The starting design is a 121-residue nanobody against a Bacteroidota protein annotated as "MetA-pathway of phenol degradation". All three binding loops rest on the target's strands and adjoining loops, with CDR3 making the most extensive contact.

Target sequence: MNYFNRVLLGTALFMSVLSAKAQETTTPVTKNPPIFMETFAGDRALAYQMIINKKLQSVPKLGFFGVTNIQPEWGEPKMNDYMLQGNITYSIIRGIDLSGGFIWNPIDGIRPSAGVIFSYGNQDLLAVVNPRVDLSKNANFDALALIEYKPKLTGKLNIYTRLQGLYTHNLGYDFHTRSYIMLRAGLTYKDITFGAAANLDWYGPMKTNQNNFGGFVAVNLF

Starting nanobody: QVQLVESGGGLVQAGGSLRLSCAASGFTSSKAIIWWYRQAPGKEREWVAAIFILDGSTWYADSVKGRFTISRDNAKNTVYLQMNSLKPEDTAVYYCNVVNLLSGSSSRDYWGQGTQVTVSA

Numbering is sequential along each chain rather than by an antibody scheme. Binder F52 and L101 lie against target Y203, binder K31 pairs with target E73, and the CDR3 serines hydrogen-bond to a polar stretch including target D81 and D108. The structures are computed, and every statement about binding is a prediction drawn from a modeled interface.

## Round 1

What does S107N/Y110H do?

Predicted binding is essentially unchanged. N107 only grazes the target where serine bonded to the backbone of target N138, and H110 drops a bond to the backbone of target I107. These contacts seem dispensable. The starting design remains the baseline.

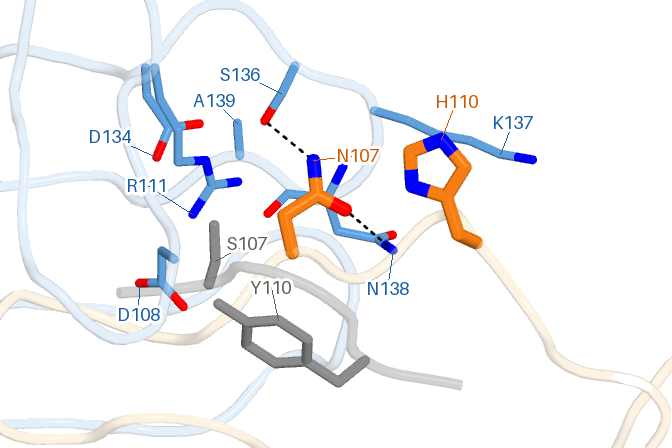
S107N/Y110H, with old side chains gray, new ones orange, and target residues including D108 and N138 blue. In every panel, a dashed line is a polar contact in that particular model; some don't hold up in repeat predictions, and the text doesn't count them.

## Round 2

How does F27L/F52H/S103N fare?

It is predicted to be very harmful, leaving no reliable binding pose. Previously, F27 touched target N80 and I107, F52 met target Y203 and T208, and S103 bonded to target D81. Losing the phenyl rings may matter, but the substitutions cannot be separated.

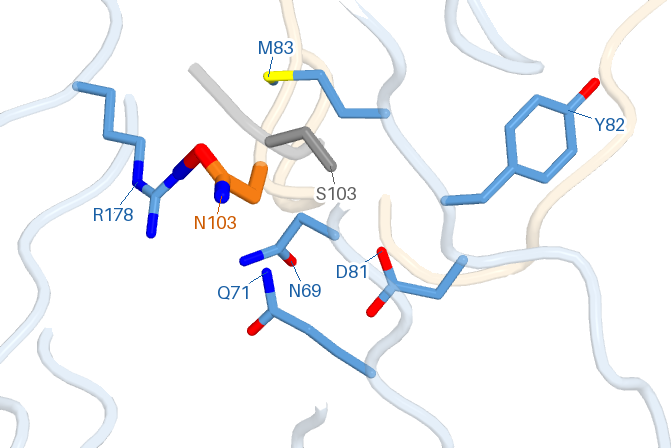
S103N near target Q71, D81 and M83.

## Round 3

What follows from A50Y/S103R?

Predicted binding is stronger, and this becomes the baseline. Y50 reaches target P205, where alanine had no lasting contact. R103 replaces serine's hydrogen bond to target D81 with a salt bridge and lies against target N69 and R178, despite the latter's positive charge. Either substitution could supply the gain.

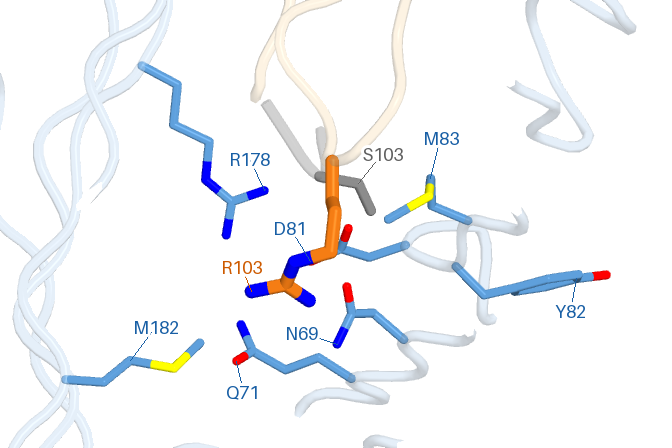
S103R among target N69, D81 and R178.

## Round 4

How does G104Y/S105T compare?

It is predicted to impair binding. Y104 gains contact with target M83 and I103, but T105 lacks serine's bonds to target N105 and D108, and binder R103 loses its salt bridge. Replacing a flexible glycine may distort the loop.

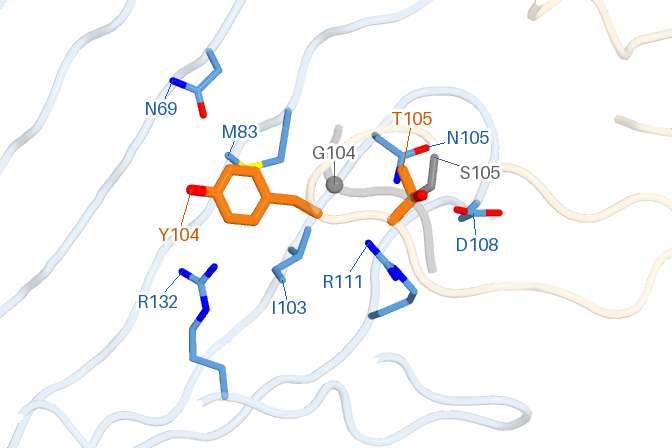
G104Y/S105T beside target M83, I103 and D108.

## Round 5

What happens with K31Q/F52L/S106W?

Predicted binding is far weaker, with no dependable pose. Glutamine cannot keep lysine's salt bridge to target E73, leucine removes the ring against target Y203, and tryptophan may crowd serine's place beside target D108 and R111. Any of these could contribute.

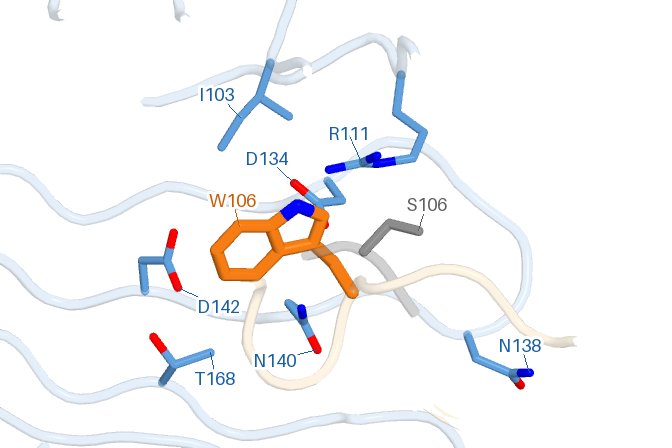
S106W laid onto the earlier pose, near target R111, D134 and N140.

## Round 6

Where does S107G/D109M lead?

It is predicted to improve binding and is carried forward. G107 trades serine's contacts around target N138 for a backbone bond to target N170. M109 gives up aspartate's hydrogen bonds and settles against target Y173 and F175, rings that plausibly suit a flexible nonpolar side chain.

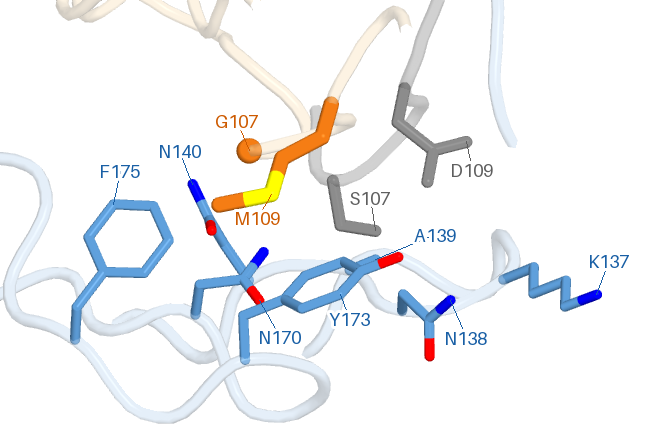
S107G/D109M near target N170, Y173 and F175.

## Round 7

What is the effect of R103G/S106E?

The pair is predicted to be severely harmful. Glycine strips away arginine's network with target N69, Q71 and D81. E106 puts a negative charge near target D108 and D134, probably causing repulsion where serine hydrogen-bonded.

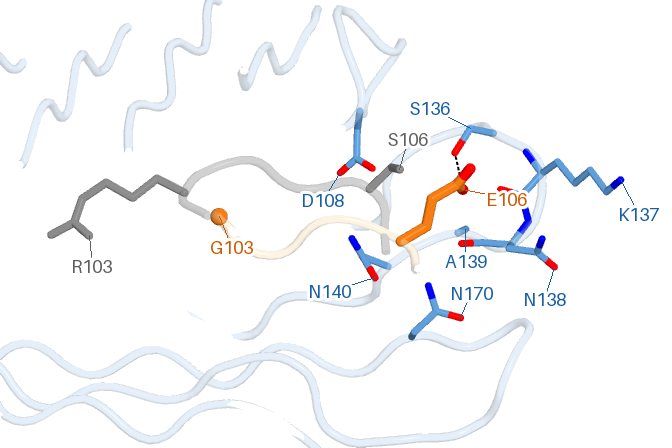
R103G/S106E with target D108, N138 and N140.

## Round 8

How does the design respond to L54I/G104R?

Predicted binding is weaker. I54 keeps leucine's contact with target Q210 and adds target Y203. R104 gains a salt bridge to target D142 but approaches positively charged target R132, while binder S105 loses its bond to target D108. Those costs may outweigh the added contacts.

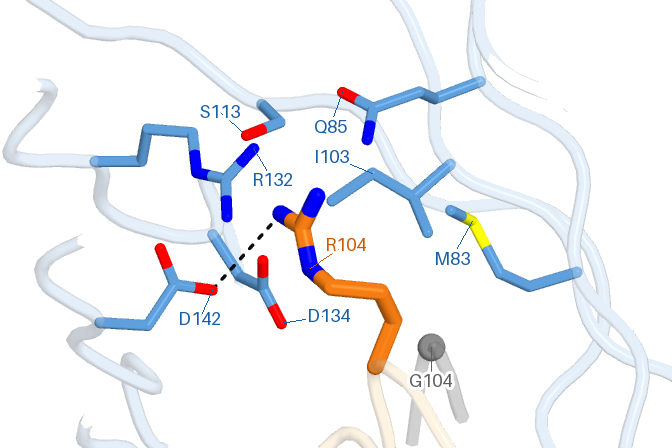
G104R among target M83, R132 and D142.

## Round 9

What comes of Y50G/L54T/L101Q?

It is predicted to impair binding greatly, and no convincing pose emerges. Y50 had covered target P205 and M206, L54 target Q210, and L101 target T177 and Y203. Smaller or more polar replacements probably remove too much nonpolar packing at once.

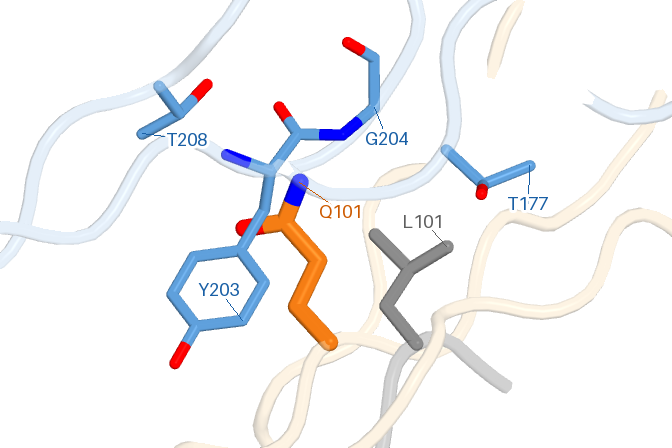
L101Q beside target T177 and Y203.

## Round 10

How does R103S/S105N/S106P turn out?

Predicted binding is much weaker. Binder N105 finds hydrogen bonds to target N140 and D142, but S103 lacks arginine's salt bridge and P106 loses serine's bonds to target D108. Proline has neither a hydroxyl nor a backbone NH, and its rigidity may reshape the loop.

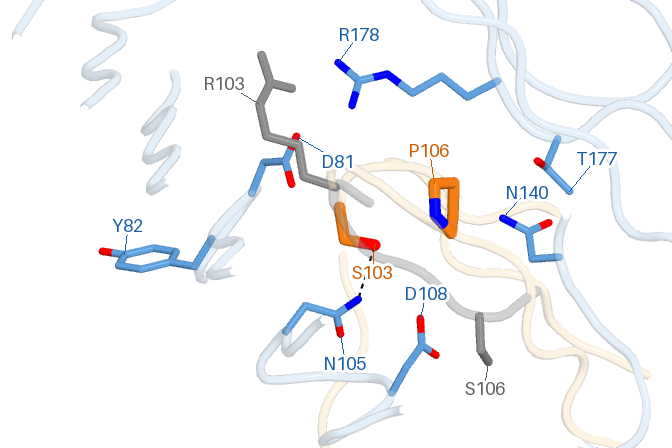
R103S/S106P near target D81, D108 and N140.

## Round 11

What does G104W/S106D/Y110T bring?

It is predicted to be very harmful. The pose shifts, with W104 against target N69, Q71 and M83 and glycine's backbone bond to target R111 gone. D106 faces the like charges of target D108 and D134, and T110 loses tyrosine's hydrogen bonds. Crowding and repulsion are both plausible causes.

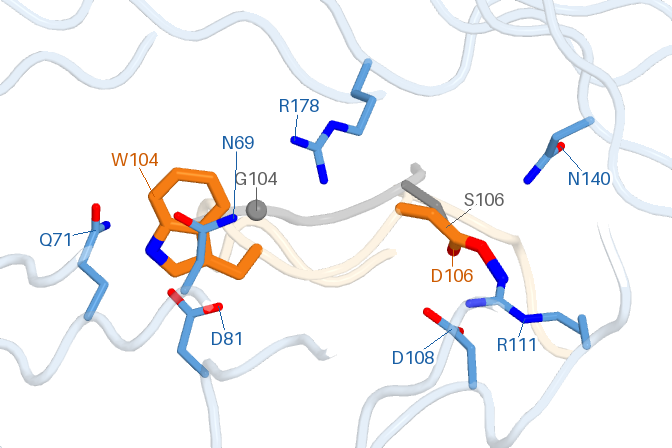
G104W/S106D near target N69, Q71 and D108, with the old binder laid onto the new pose.

## Round 12

How does S30K/K31I/M109W affect the design?

Predicted binding is far weaker. K30 gains a salt bridge to target E76, but I31 forfeits lysine's links to target E73 and Q210. W109 touches the same rings as methionine. A neighboring lysine may be unable to stand in for K31, though tryptophan's bulk could also matter.

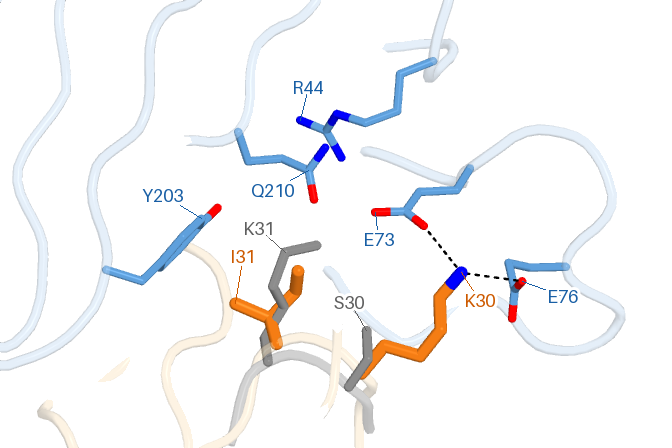
S30K/K31I beside target E73, E76 and Q210.

## Round 13

What results from F27E/L54N/L102G?

It is predicted to be helpful and becomes the baseline. E27 keeps contact with target I107 and adds a hydrogen bond to target N80. N54 bonds to target E73 and Q210 where leucine only packed. G102 gives up packing against target N80 and D81, perhaps making room for CDR1, whose T28 now bonds to target K78 and N80.

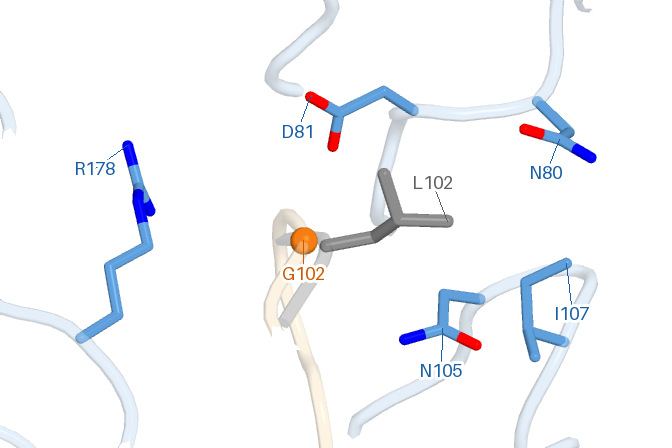
L102G near target N80, D81 and I107.

## Round 14

How does N54D/D55N/G102F perform?

It is predicted to impair binding. D54 gains a salt bridge to target R44 but sits near acidic target E73 and E76, which may favor neutral asparagine. Position 55 stays peripheral. F102 adds contact with target N105 and I107, while CDR1 loses contacts, including E27's hydrogen bond.

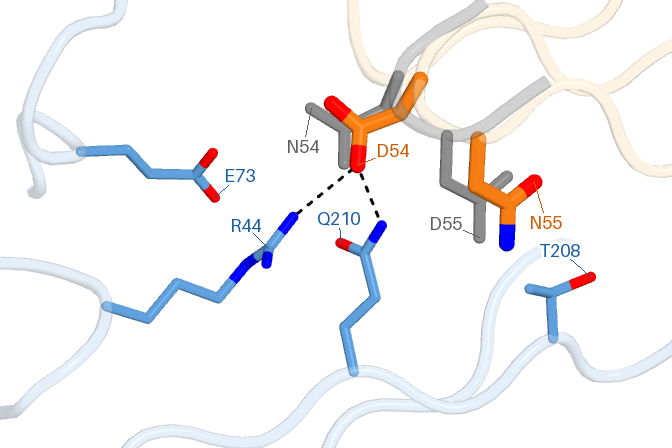
N54D/D55N beside target R44, E73 and Q210.

## Round 15

What does Y50F/F52K change?

Predicted binding is much weaker, without a trustworthy pose. F50 lacks the hydroxyl that presumably bonded to the backbone of target M206. K52 puts a charge where a ring met target Y203 and T208, probably a poor match for that surface.

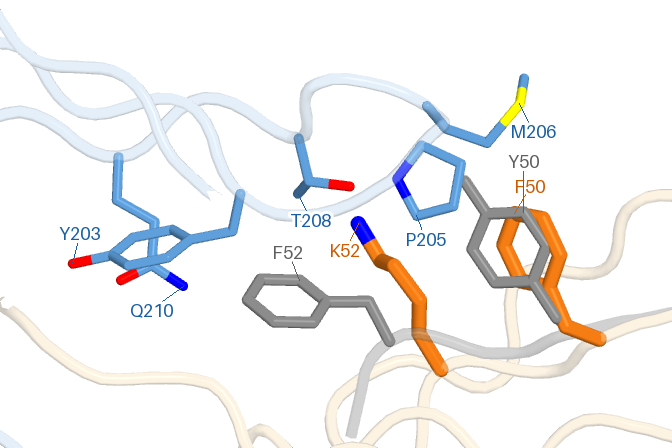
Y50F/F52K near target Y203, M206 and T208.

## Round 16

What happens when Y50A/R103S restores two starting residues?

It is predicted to be harmless, and the baseline stays. A50 loses contact with target M206, but binder W35 picks it up. S103 lacks the salt bridge yet hydrogen-bonds to target Q71 and D81. Such compensation may explain why the pair from round 3 is dispensable here.

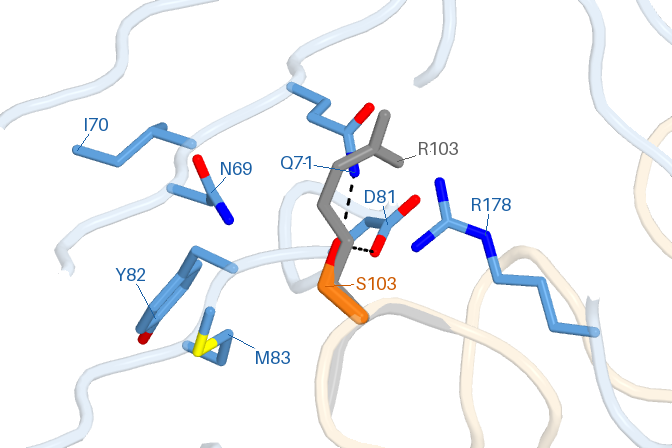
R103S among target Q71, D81 and M83.

## Round 17

How does G102Q/G107Q fare?

It is predicted to be harmful. Where the glycines made only glancing contact, Q102 bonds to the backbone of target N80 and Q107 to target T177. However, binder S106 loses its backbone bond to target N170, and binder R103 its packing against target R178. The larger side chains may constrain the loop.

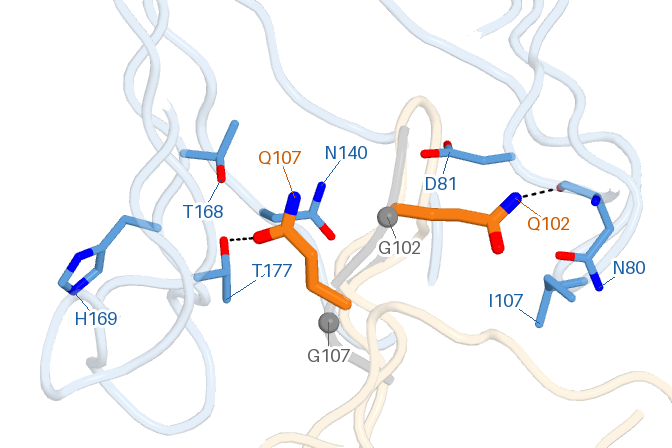
G102Q/G107Q near target N80, N140 and T177.

## The resulting design

The best design comes from round 13, with predicted binding far stronger than at the start. It carries A50Y/S103R, S107G/D109M and F27E/L54N/L102G.

Final nanobody: QVQLVESGGGLVQAGGSLRLSCAASGETSSKAIIWWYRQAPGKEREWVAYIFINDGSTWYADSVKGRFTISRDNAKNTVYLQMNSLKPEDTAVYYCNVVNLGRGSSGRMYWGQGTQVTVSA

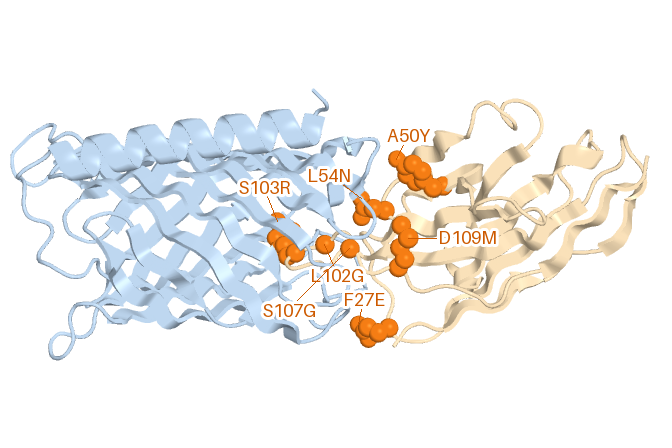
The final complex, with the target pale blue, the binder pale orange, and side chains that differ from the start as orange spheres.

## What this target wants

Because substitutions always come in groups, preferences at single positions are inferences. The predictions favor nonpolar side chains on the target's aromatic patches: binder F52 and L101 on target Y203, and M109 on target Y173 and F175. Around target E73 they favor positive K31 and neutral, polar N54, while E27 and T28 supply hydrogen bonds to target N80.

In CDR3, they favor glycine at 102, 104 and 107, a small polar S106 beside target D108, and a hydrogen-bond donor at 103 for target D81. In the final setting, A50 with S103 serves about as well as Y50 with R103.

The predictions argue against replacing binder F52 or K31, placing acids at 54 or 106, putting proline or tryptophan at 106, and enlarging the CDR3 glycines, even when doing so adds contacts.